Interviewer: The target is a DUF732 domain-containing protein from Mycobacterium.

Target sequence: MVVRDQTFVNQLSNIPGLTATDPATAAATGRAICKSLKNGGTRNESVQASVNGNSGFTPAQAAAGVNAAIGVYCPQYPH

Starting nanobody sequence: EVQLVESGGGLVQPGGSLRLSCTASGMSVSSFVMGWYRQAPGNQRELAATITSNGSTRYADSVKGRFTISRDKNTVYLQMNSLKPEDTAVYYCHLYRIDKNFLLTEYWGQGTQVTVSS

Co-folded model of the target and the binder:
Amino acid sequence: MVVRDQTFVNQLSNIPGLTATDPATAAATGRAICKSLKNGGTRNESVQASVNGNSGFTPAQAAAGVNAAIGVYCPQYPH
Amino acid sequence: EVQLVESGGGLVQPGGSLRLSCTASGMSVSSFVMGWYRQAPGNQRELAATITSNGSTRYADSVKGRFTISRDKNTVYLQMNSLKPEDTAVYYCHLYRIDKNFLLTEYWGQGTQVTVSS
């Protein structure tokens, strides 16, 4: 619906091995990553949470997804 | 249904210690990142400490050396030593996980008040 959400979901679809079966939920996750960074979280913690929660989800896939979220929703943070 | 039960808050004098605990029930949380955030009146909620499922820890600069986060099964702890008035806040436990469908699962505790005052 929101233009930035569409952009993010499109970027996710280009990452091999990521399956964003619910686009609205994936966008909400991307927004939540940025909220975490504003509250003092780090990109590394978001990547670790993604890897630890799923077998077959590589650190590279997780990093790509997190970087896409940062680039779309809060580009002031390193990505 | 997942429930988070926080305990250990209260009133303490400067230099004192408190130990917060947060226990999840209703599911295993072994794959979650667990942590403690805090919010003083008029401020944004900020990270105090996190611990990953494999035991790696991270602390806000303002609490390093004084706070220790640990986890055991479904419980996360925050040992707070050498407490200062500026540590006064509501402390929230936080659990989260992101899966390969880019689905965030997160839970927040209700908050427990920590007050450091003489």

Designer: All structures and effects on binding here are a model's predictions, not measurements.

Interviewer: What does Ile98Leu/Leu104Val do in the binder's CDR3? Both original residues touch target Thr29, and Ile98 also meets target Ile33 and Ser50.

Designer: It is predicted to be harmful, and no reliable pose emerges. Both substitutions stay hydrophobic, so shape may matter at one or both positions.

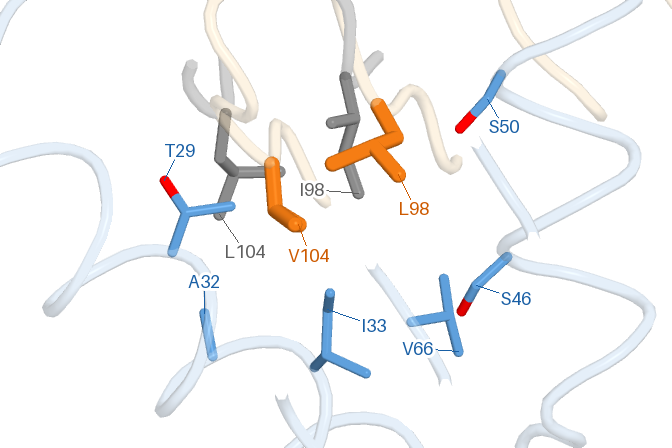
Ile98Leu/Leu104Val, with old side chains in gray, new ones in orange, and target residues including Thr29, Ile33 and Ser50 in blue. Each close-up shows one of several predicted models, with close polar atoms joined by dashes; the text goes by what most predictions agree on, which may be fewer bonds.

Interviewer: And Arg58Gln/Leu103Arg? Arg58 in CDR2 rests on target Thr42, and Leu103 in CDR3 on target Thr25.

Designer: The modelled interface improves, making this the best design so far. Both contacts persist, while binder Val33 and Tyr96 gain target Glu45, and Phe102 gains target Ala69. The binder may settle more snugly, though neither substitution can be credited alone.

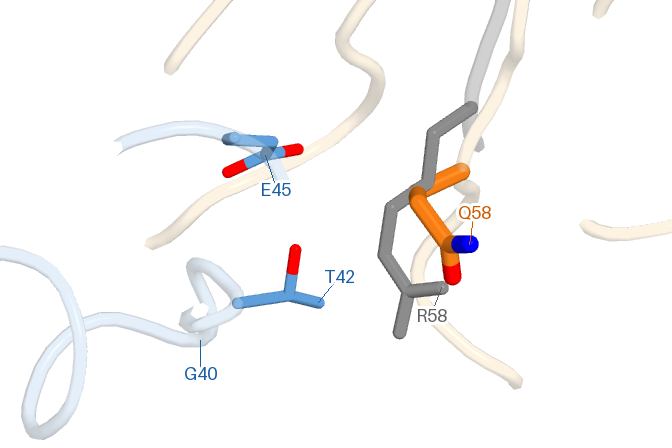
Arg58Gln with target Gly40, Thr42 and Glu45.

Interviewer: From there, Asn54Gly/Arg97His/Asp99Val/Phe102Leu? The first three residues only graze the target, while Phe102 nestles among its Phe8, Leu12 and Ile33.

Designer: The modelled interface deteriorates sharply, with no dependable pose. Leucine may underfill that hydrophobic pocket, but the other substitutions could contribute.

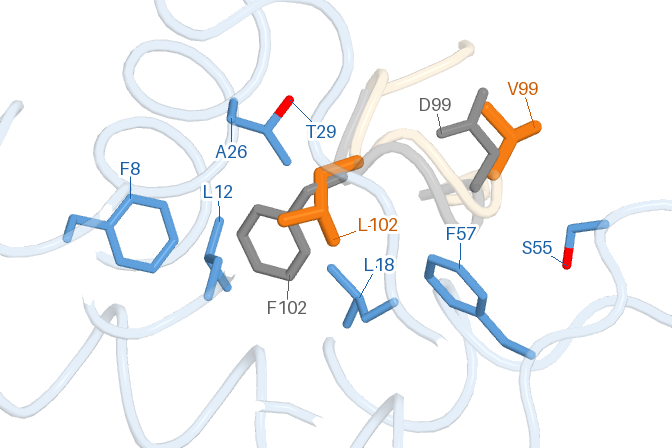
Phe102Leu and Asp99Val with target Phe8, Leu12 and Phe57.

Interviewer: What about just Arg97His/Phe102Ile, changing that pocket residue and an arginine that brushes target Ala49 and Gly53?

Designer: That is predicted to be very harmful too, and the placement is uncertain. The pocket may need an aromatic ring, although both variants also share Arg97His.

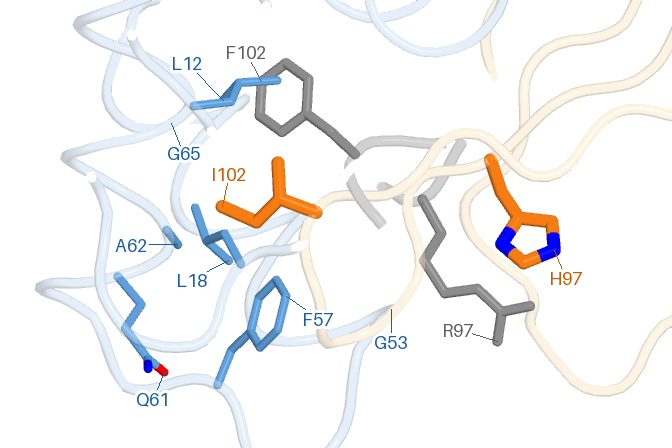
Arg97His/Phe102Ile with target Leu12, Leu18 and Gly53.

Interviewer: Ser31Pro/Ser53Asp? Ser31 in CDR1 skims target Asn52 and Gly53, and Ser53 in CDR2 hydrogen-bonds to that asparagine.

Designer: The modelled interaction gets weaker. Pro31 leans on target Gly53, but Asp53 has no stable partner, and framework Leu47 loses its backbone bond to target Asn39. Those losses probably outweigh the gain.

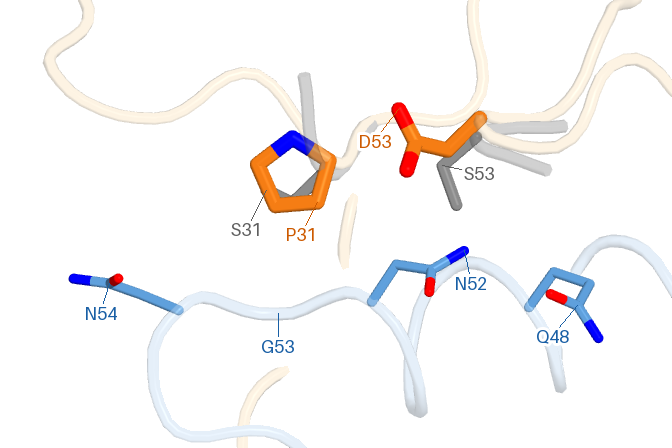
Ser31Pro/Ser53Asp with target Asn52 and Gly53.

Interviewer: Ser53Ala/Asn54Trp changes the same serine and its neighbour, which lightly touches target Gln48. What happens?

Designer: The modelled interface deteriorates. Trp54 lies against target Gln48, Val51 and Asn52, but alanine lacks serine's hydrogen-bonding hydroxyl, and binder Val33 and Tyr96 leave target Glu45. The added bulk apparently fails to compensate.

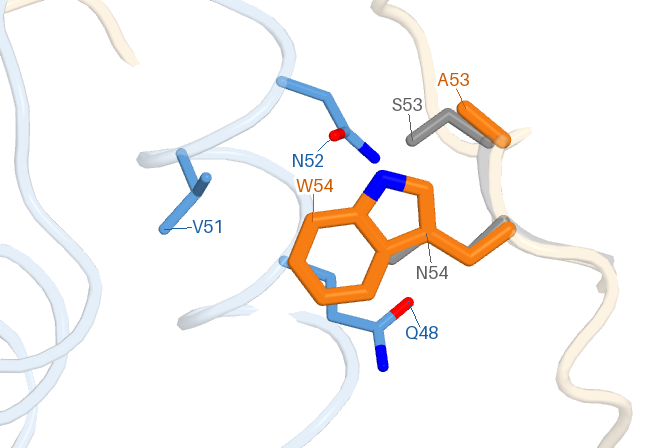
Ser53Ala/Asn54Trp with target Gln48, Val51 and Asn52.

Interviewer: How about Thr50Asn/Lys100Trp? Thr50 in CDR2 meets target Glu45, and Lys100 in CDR3 lies along target Asn54 and Phe57.

Designer: The modelled interaction gets much weaker. Without a trustworthy pose, contacts cannot say why.

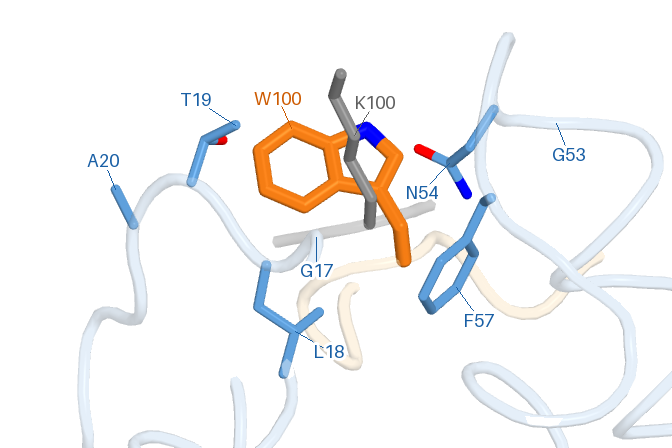
Lys100Trp laid onto the earlier design's pose, with target Thr19, Asn54 and Phe57.

Interviewer: Val33Ile/Ser53Gln/Arg103Gln/Leu104Ile? In order, the originals touch target Ala49, Asn52, Thr25 and Thr29.

Designer: Together they are predicted to be very harmful. The binder finds no convincing position, and the cause cannot be isolated.

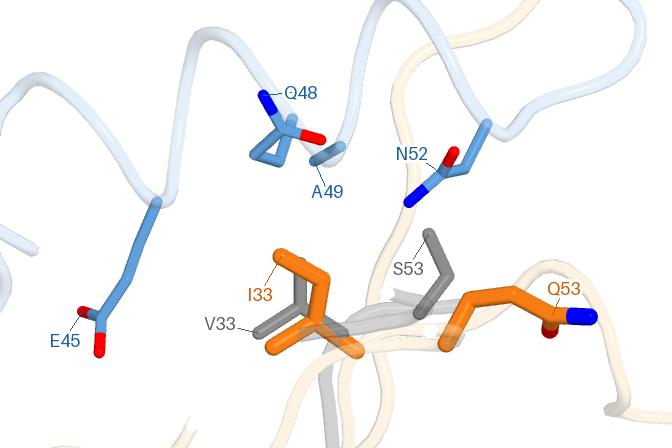
Val33Ile and Ser53Gln with target Glu45, Ala49 and Asn52.

Interviewer: And Arg97Ile/Ile98Leu? Arg97 makes only glancing contact, whereas Ile98 fits against target Thr29, Ile33 and Ser50.

Designer: The modelled interface deteriorates greatly. Ile97 remains peripheral. Leu98 keeps target Ser50 and a backbone bond to target Ala49, but loses target Thr29 and Ile33, suggesting that isoleucine's branching suits this surface better.

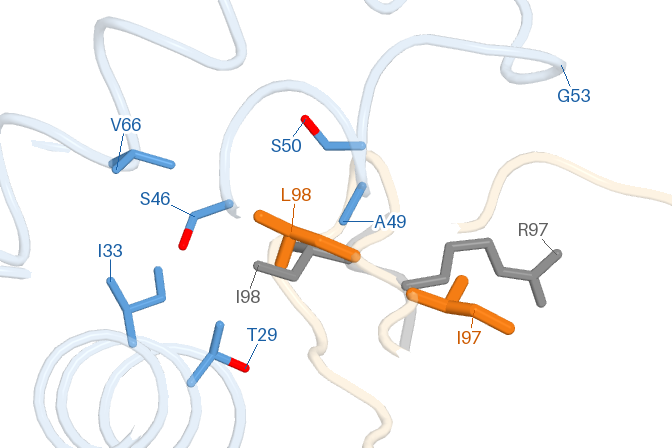
Arg97Ile/Ile98Leu with target Thr29, Ile33, Ala49 and Ser50.

Interviewer: What of Thr52Val/Gln58Thr in CDR2, where the originals sit against target Gln48 and Thr42, respectively?

Designer: The modelled interaction gets stronger, and both are carried forward. Val52 touches target Glu45 as well as Gln48, and Thr58 hydrogen-bonds to that glutamate. Engaging it more fully may be the benefit.

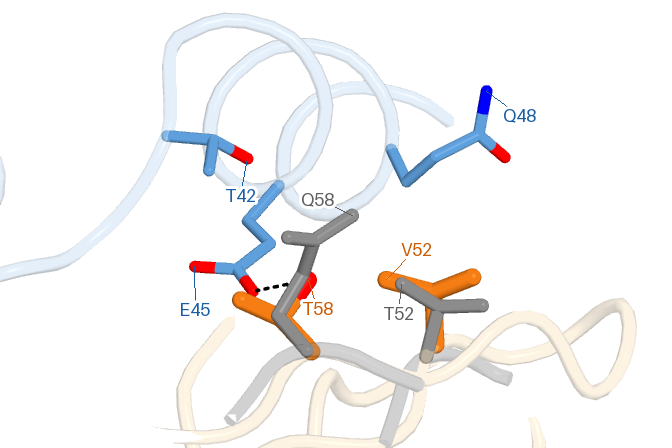
Thr52Val/Gln58Thr with target Thr42, Glu45 and Gln48.

Interviewer: Thr50Arg/Arg97Val? Thr50 hydrogen-bonds to target Glu45, and Arg97 grazes target Ala49.

Designer: The pair is predicted to be very harmful, even though Arg50 forms a salt bridge with the glutamate. Val97 makes little contact, so the contacts leave this result unexplained.

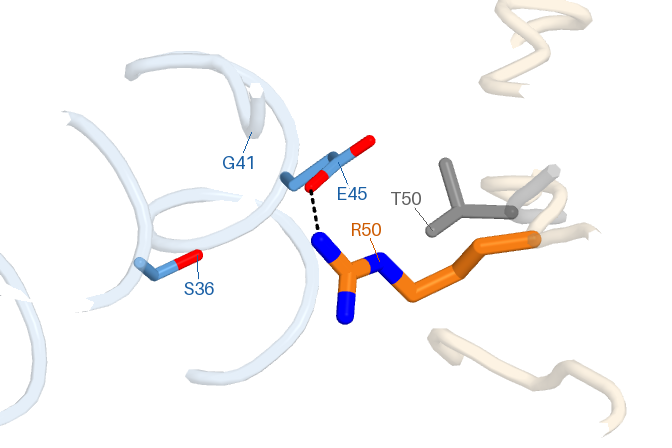
Thr50Arg with target Ser36, Gly41 and Glu45.

Interviewer: Arg97Asn/Ile98Lys, replacing that arginine and the isoleucine against target Thr29, Ile33 and Ser50?

Designer: The modelled interaction becomes far weaker, with no reliable pose. Burying lysine's charge on a partly hydrophobic patch is plausibly costly.

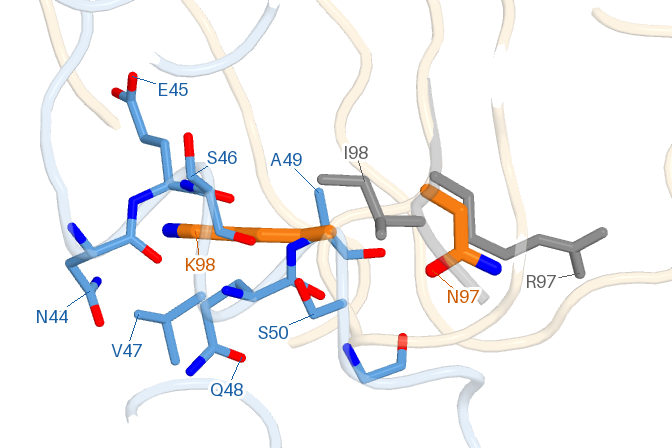
Arg97Asn/Ile98Lys laid onto the earlier design's pose, with target Ser46, Ala49 and Ser50.

Interviewer: And Ser53Val/Arg97Glu? These residues now just skim target Gln48 and Ala49, respectively.

Designer: The modelled interface deteriorates badly. Neither replacement makes firm contact, and binder Phe102 loses target Ala69. The charge reversal might matter, but the contacts explain little.

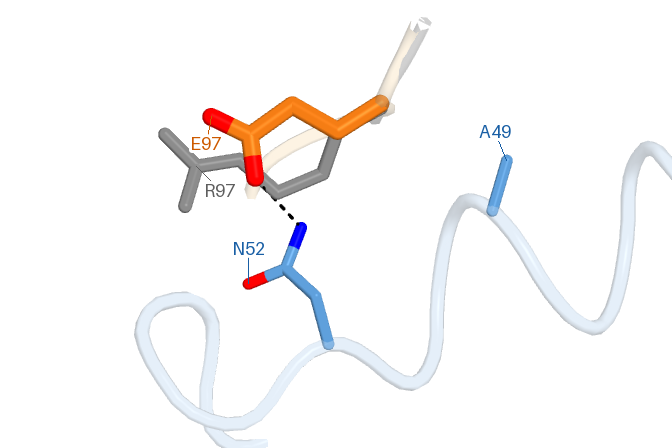
Arg97Glu with target Ala49 and Asn52.

Interviewer: What about Ser53Pro/Asn54Gly/Thr58Gln/Tyr96Lys? The first two brush target Gln48, Thr58 bonds to target Glu45, and Tyr96 in CDR3 rests on target Ala49.

Designer: This is predicted to be helpful and becomes the best design so far. Lys96 still touches target Ala49, forms a salt bridge with target Glu45, and hydrogen-bonds to target Ser36 and Ser46. Framework Tyr37 also bonds to the glutamate, while binder positions 50, 52 and 58 give up interactions with it. Pro53 meets target Asn52, and Gly54 has no lasting contact. Lysine's amine seems well suited to this acidic, hydroxyl-rich patch, though its contribution is not isolated.

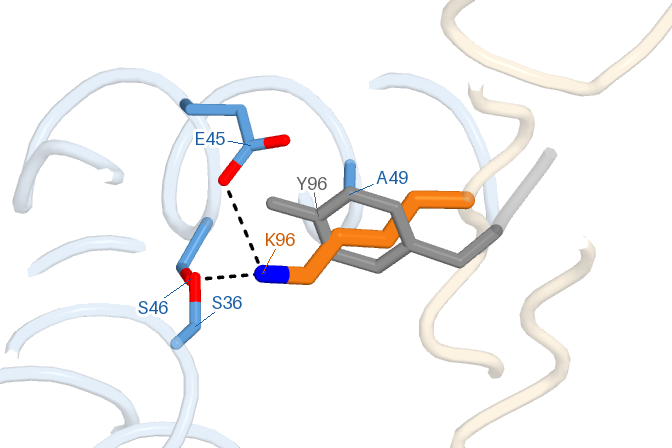
Tyr96Lys with target Ser36, Glu45, Ser46 and Ala49.

Interviewer: Gln58Arg/Lys96Trp changes that lysine and a glutamine that scarcely reaches target Asn44. How does it fare?

Designer: The modelled interaction gets much weaker. Trp96 covers the patch without lysine's polar bonds, and binder Tyr37 loses its bond to target Glu45. Arg58 forms its own salt bridge to the glutamate, apparently an inadequate replacement for that network.

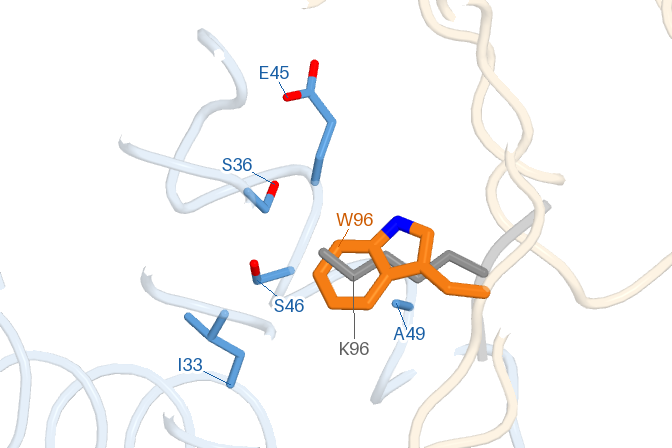
Lys96Trp with target Ser36, Glu45, Ser46 and Ala49.

Interviewer: Asp99Ser/Lys100Gln? Asp99 grazes target Gly53 and Asn54, while Lys100 contacts that asparagine and pairs backbones with target Thr19.

Designer: It is predicted to be harmful. Gln100 keeps the backbone pairing but loses the asparagine, Ser99 has no steady partner, and binder Lys96 loses its salt bridge. The effect may spread along CDR3.

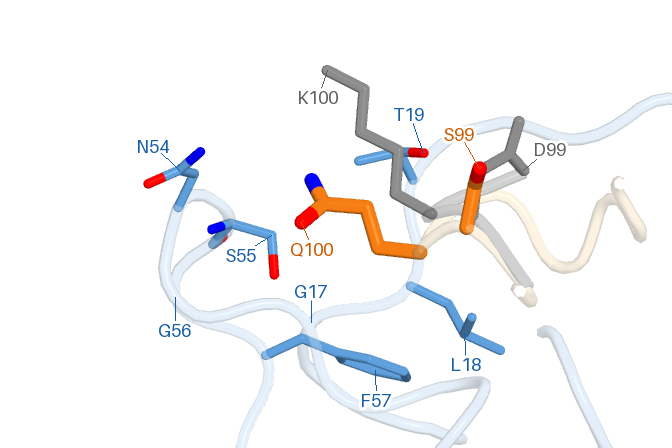
Asp99Ser/Lys100Gln with target Thr19, Asn54 and Phe57.

Interviewer: And Met34Leu/Lys100Arg, changing the same Lys100 and a CDR1 residue with no regular target contact?

Designer: The modelled interface improves, so both stay. Arg100 keeps the backbone bond to target Thr19 and now lies against target Ser55 and Phe57. Its flat, charged tip may suit that aromatic neighbourhood. Leu34 still makes no steady contact, but could act indirectly.

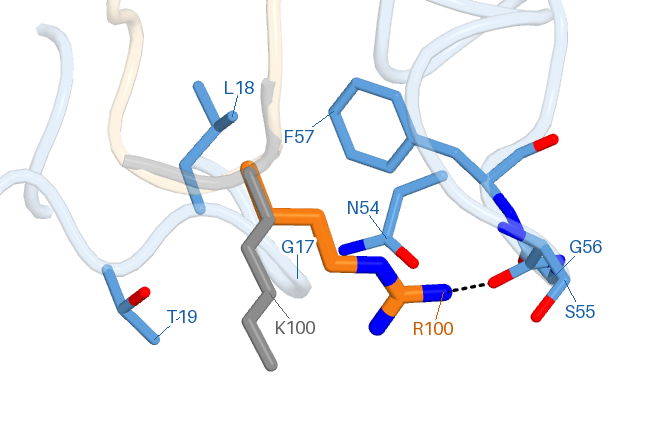
Lys100Arg with target Thr19, Ser55 and Phe57.

Interviewer: Ile98Thr/Arg100Ile replaces that arginine and the isoleucine touching target Thr29, Ile33, Ala49 and Ser50. What follows?

Designer: The modelled interaction is far weaker, and the pose is unresolved. Threonine offers less hydrophobic surface, and isoleucine lacks arginine's reach and charge; either could matter.

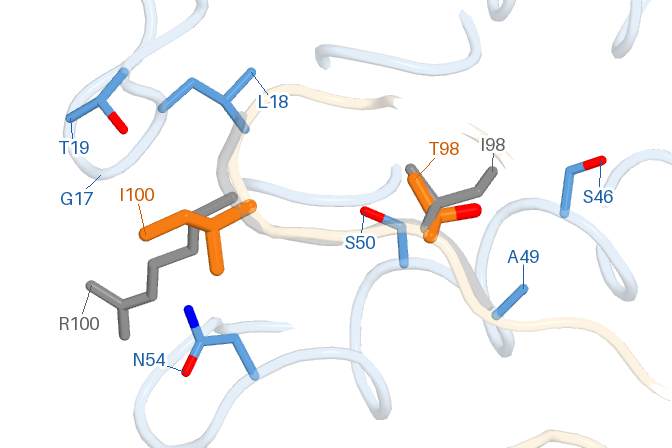
Ile98Thr/Arg100Ile laid onto the earlier design's pose, with target Thr19, Ala49 and Ser50.

Interviewer: Ile98Pro/Asn101Phe? Ile98 also pairs backbones with target Ala49, and Asn101 hydrogen-bonds to target Thr19.

Designer: This is predicted to be very harmful, leaving no credible placement. Proline lacks a backbone hydrogen donor and phenylalanine has no polar side chain, so both bonds may be at risk.

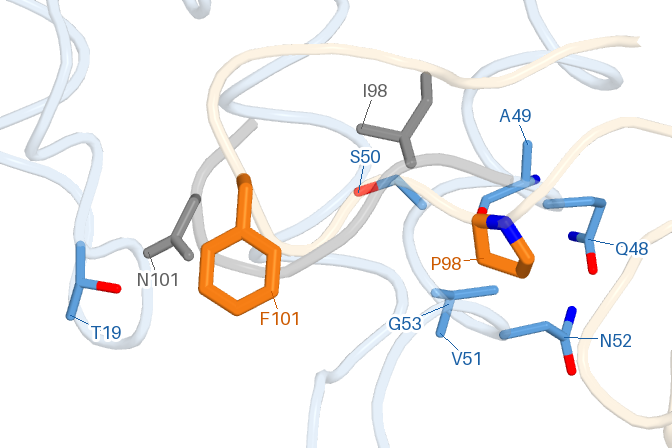
Ile98Pro/Asn101Phe with target Thr19, Ala49 and Ser50.

Interviewer: Which design is best overall?

Designer: The one carrying Met34Leu/Thr52Val/Ser53Pro/Asn54Gly/Arg58Gln/Tyr96Lys/Lys100Arg/Leu103Arg. Its modelled interface improves greatly on the start and is confidently placed.

Final sequence: EVQLVESGGGLVQPGGSLRLSCTASGMSVSSFVLGWYRQAPGNQRELAATIVPGGSTQYADSVKGRFTISRDKNTVYLQMNSLKPEDTAVYYCHLKRIDRNFRLTEYWGQGTQVTVSS

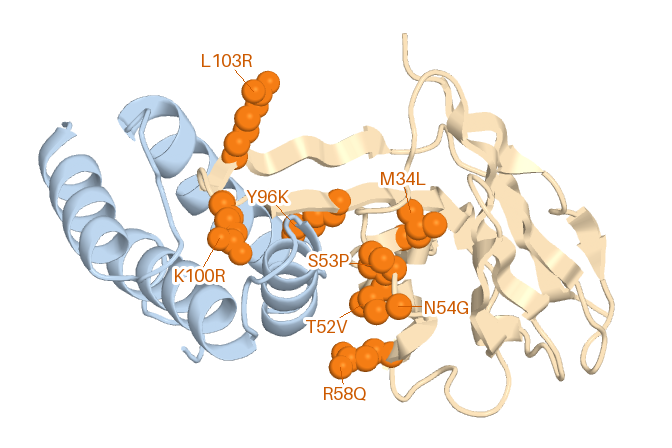
The final complex, with the target pale blue, the binder pale orange, and side chains that differ from the start as orange spheres.

Interviewer: What does this target want from a binder?

Designer: The predictions favor an interface carried by CDR3. Aromatic Phe102 fills the pocket around target Phe8, Leu12 and Ile33, and branched, hydrophobic Ile98 spans target Thr29 and Ser50. Binder Arg100 and Asn101 hydrogen-bond to target Thr19, and Leu104 holds target Thr29.

They also favor long, positive side chains in particular places: Arg100 beside target Phe57, and Lys96 beside target Glu45 and Ser46, with binder Tyr37 and His94 bonding to the same glutamate. In CDR2, compact Val52 and Pro53 rest against target Gln48 and Asn52.

They disfavor replacing Ile98 or Phe102, even with similar hydrophobic residues, removing the charge at binder position 100, and trading Lys96 for an aromatic ring. Variants that reach target Glu45 with arginine at position 50 or 58 can fare much worse despite the salt bridge. So does every variant replacing Arg97, although it makes little contact. Since substitutions always come in groups, each of these preferences remains an inference.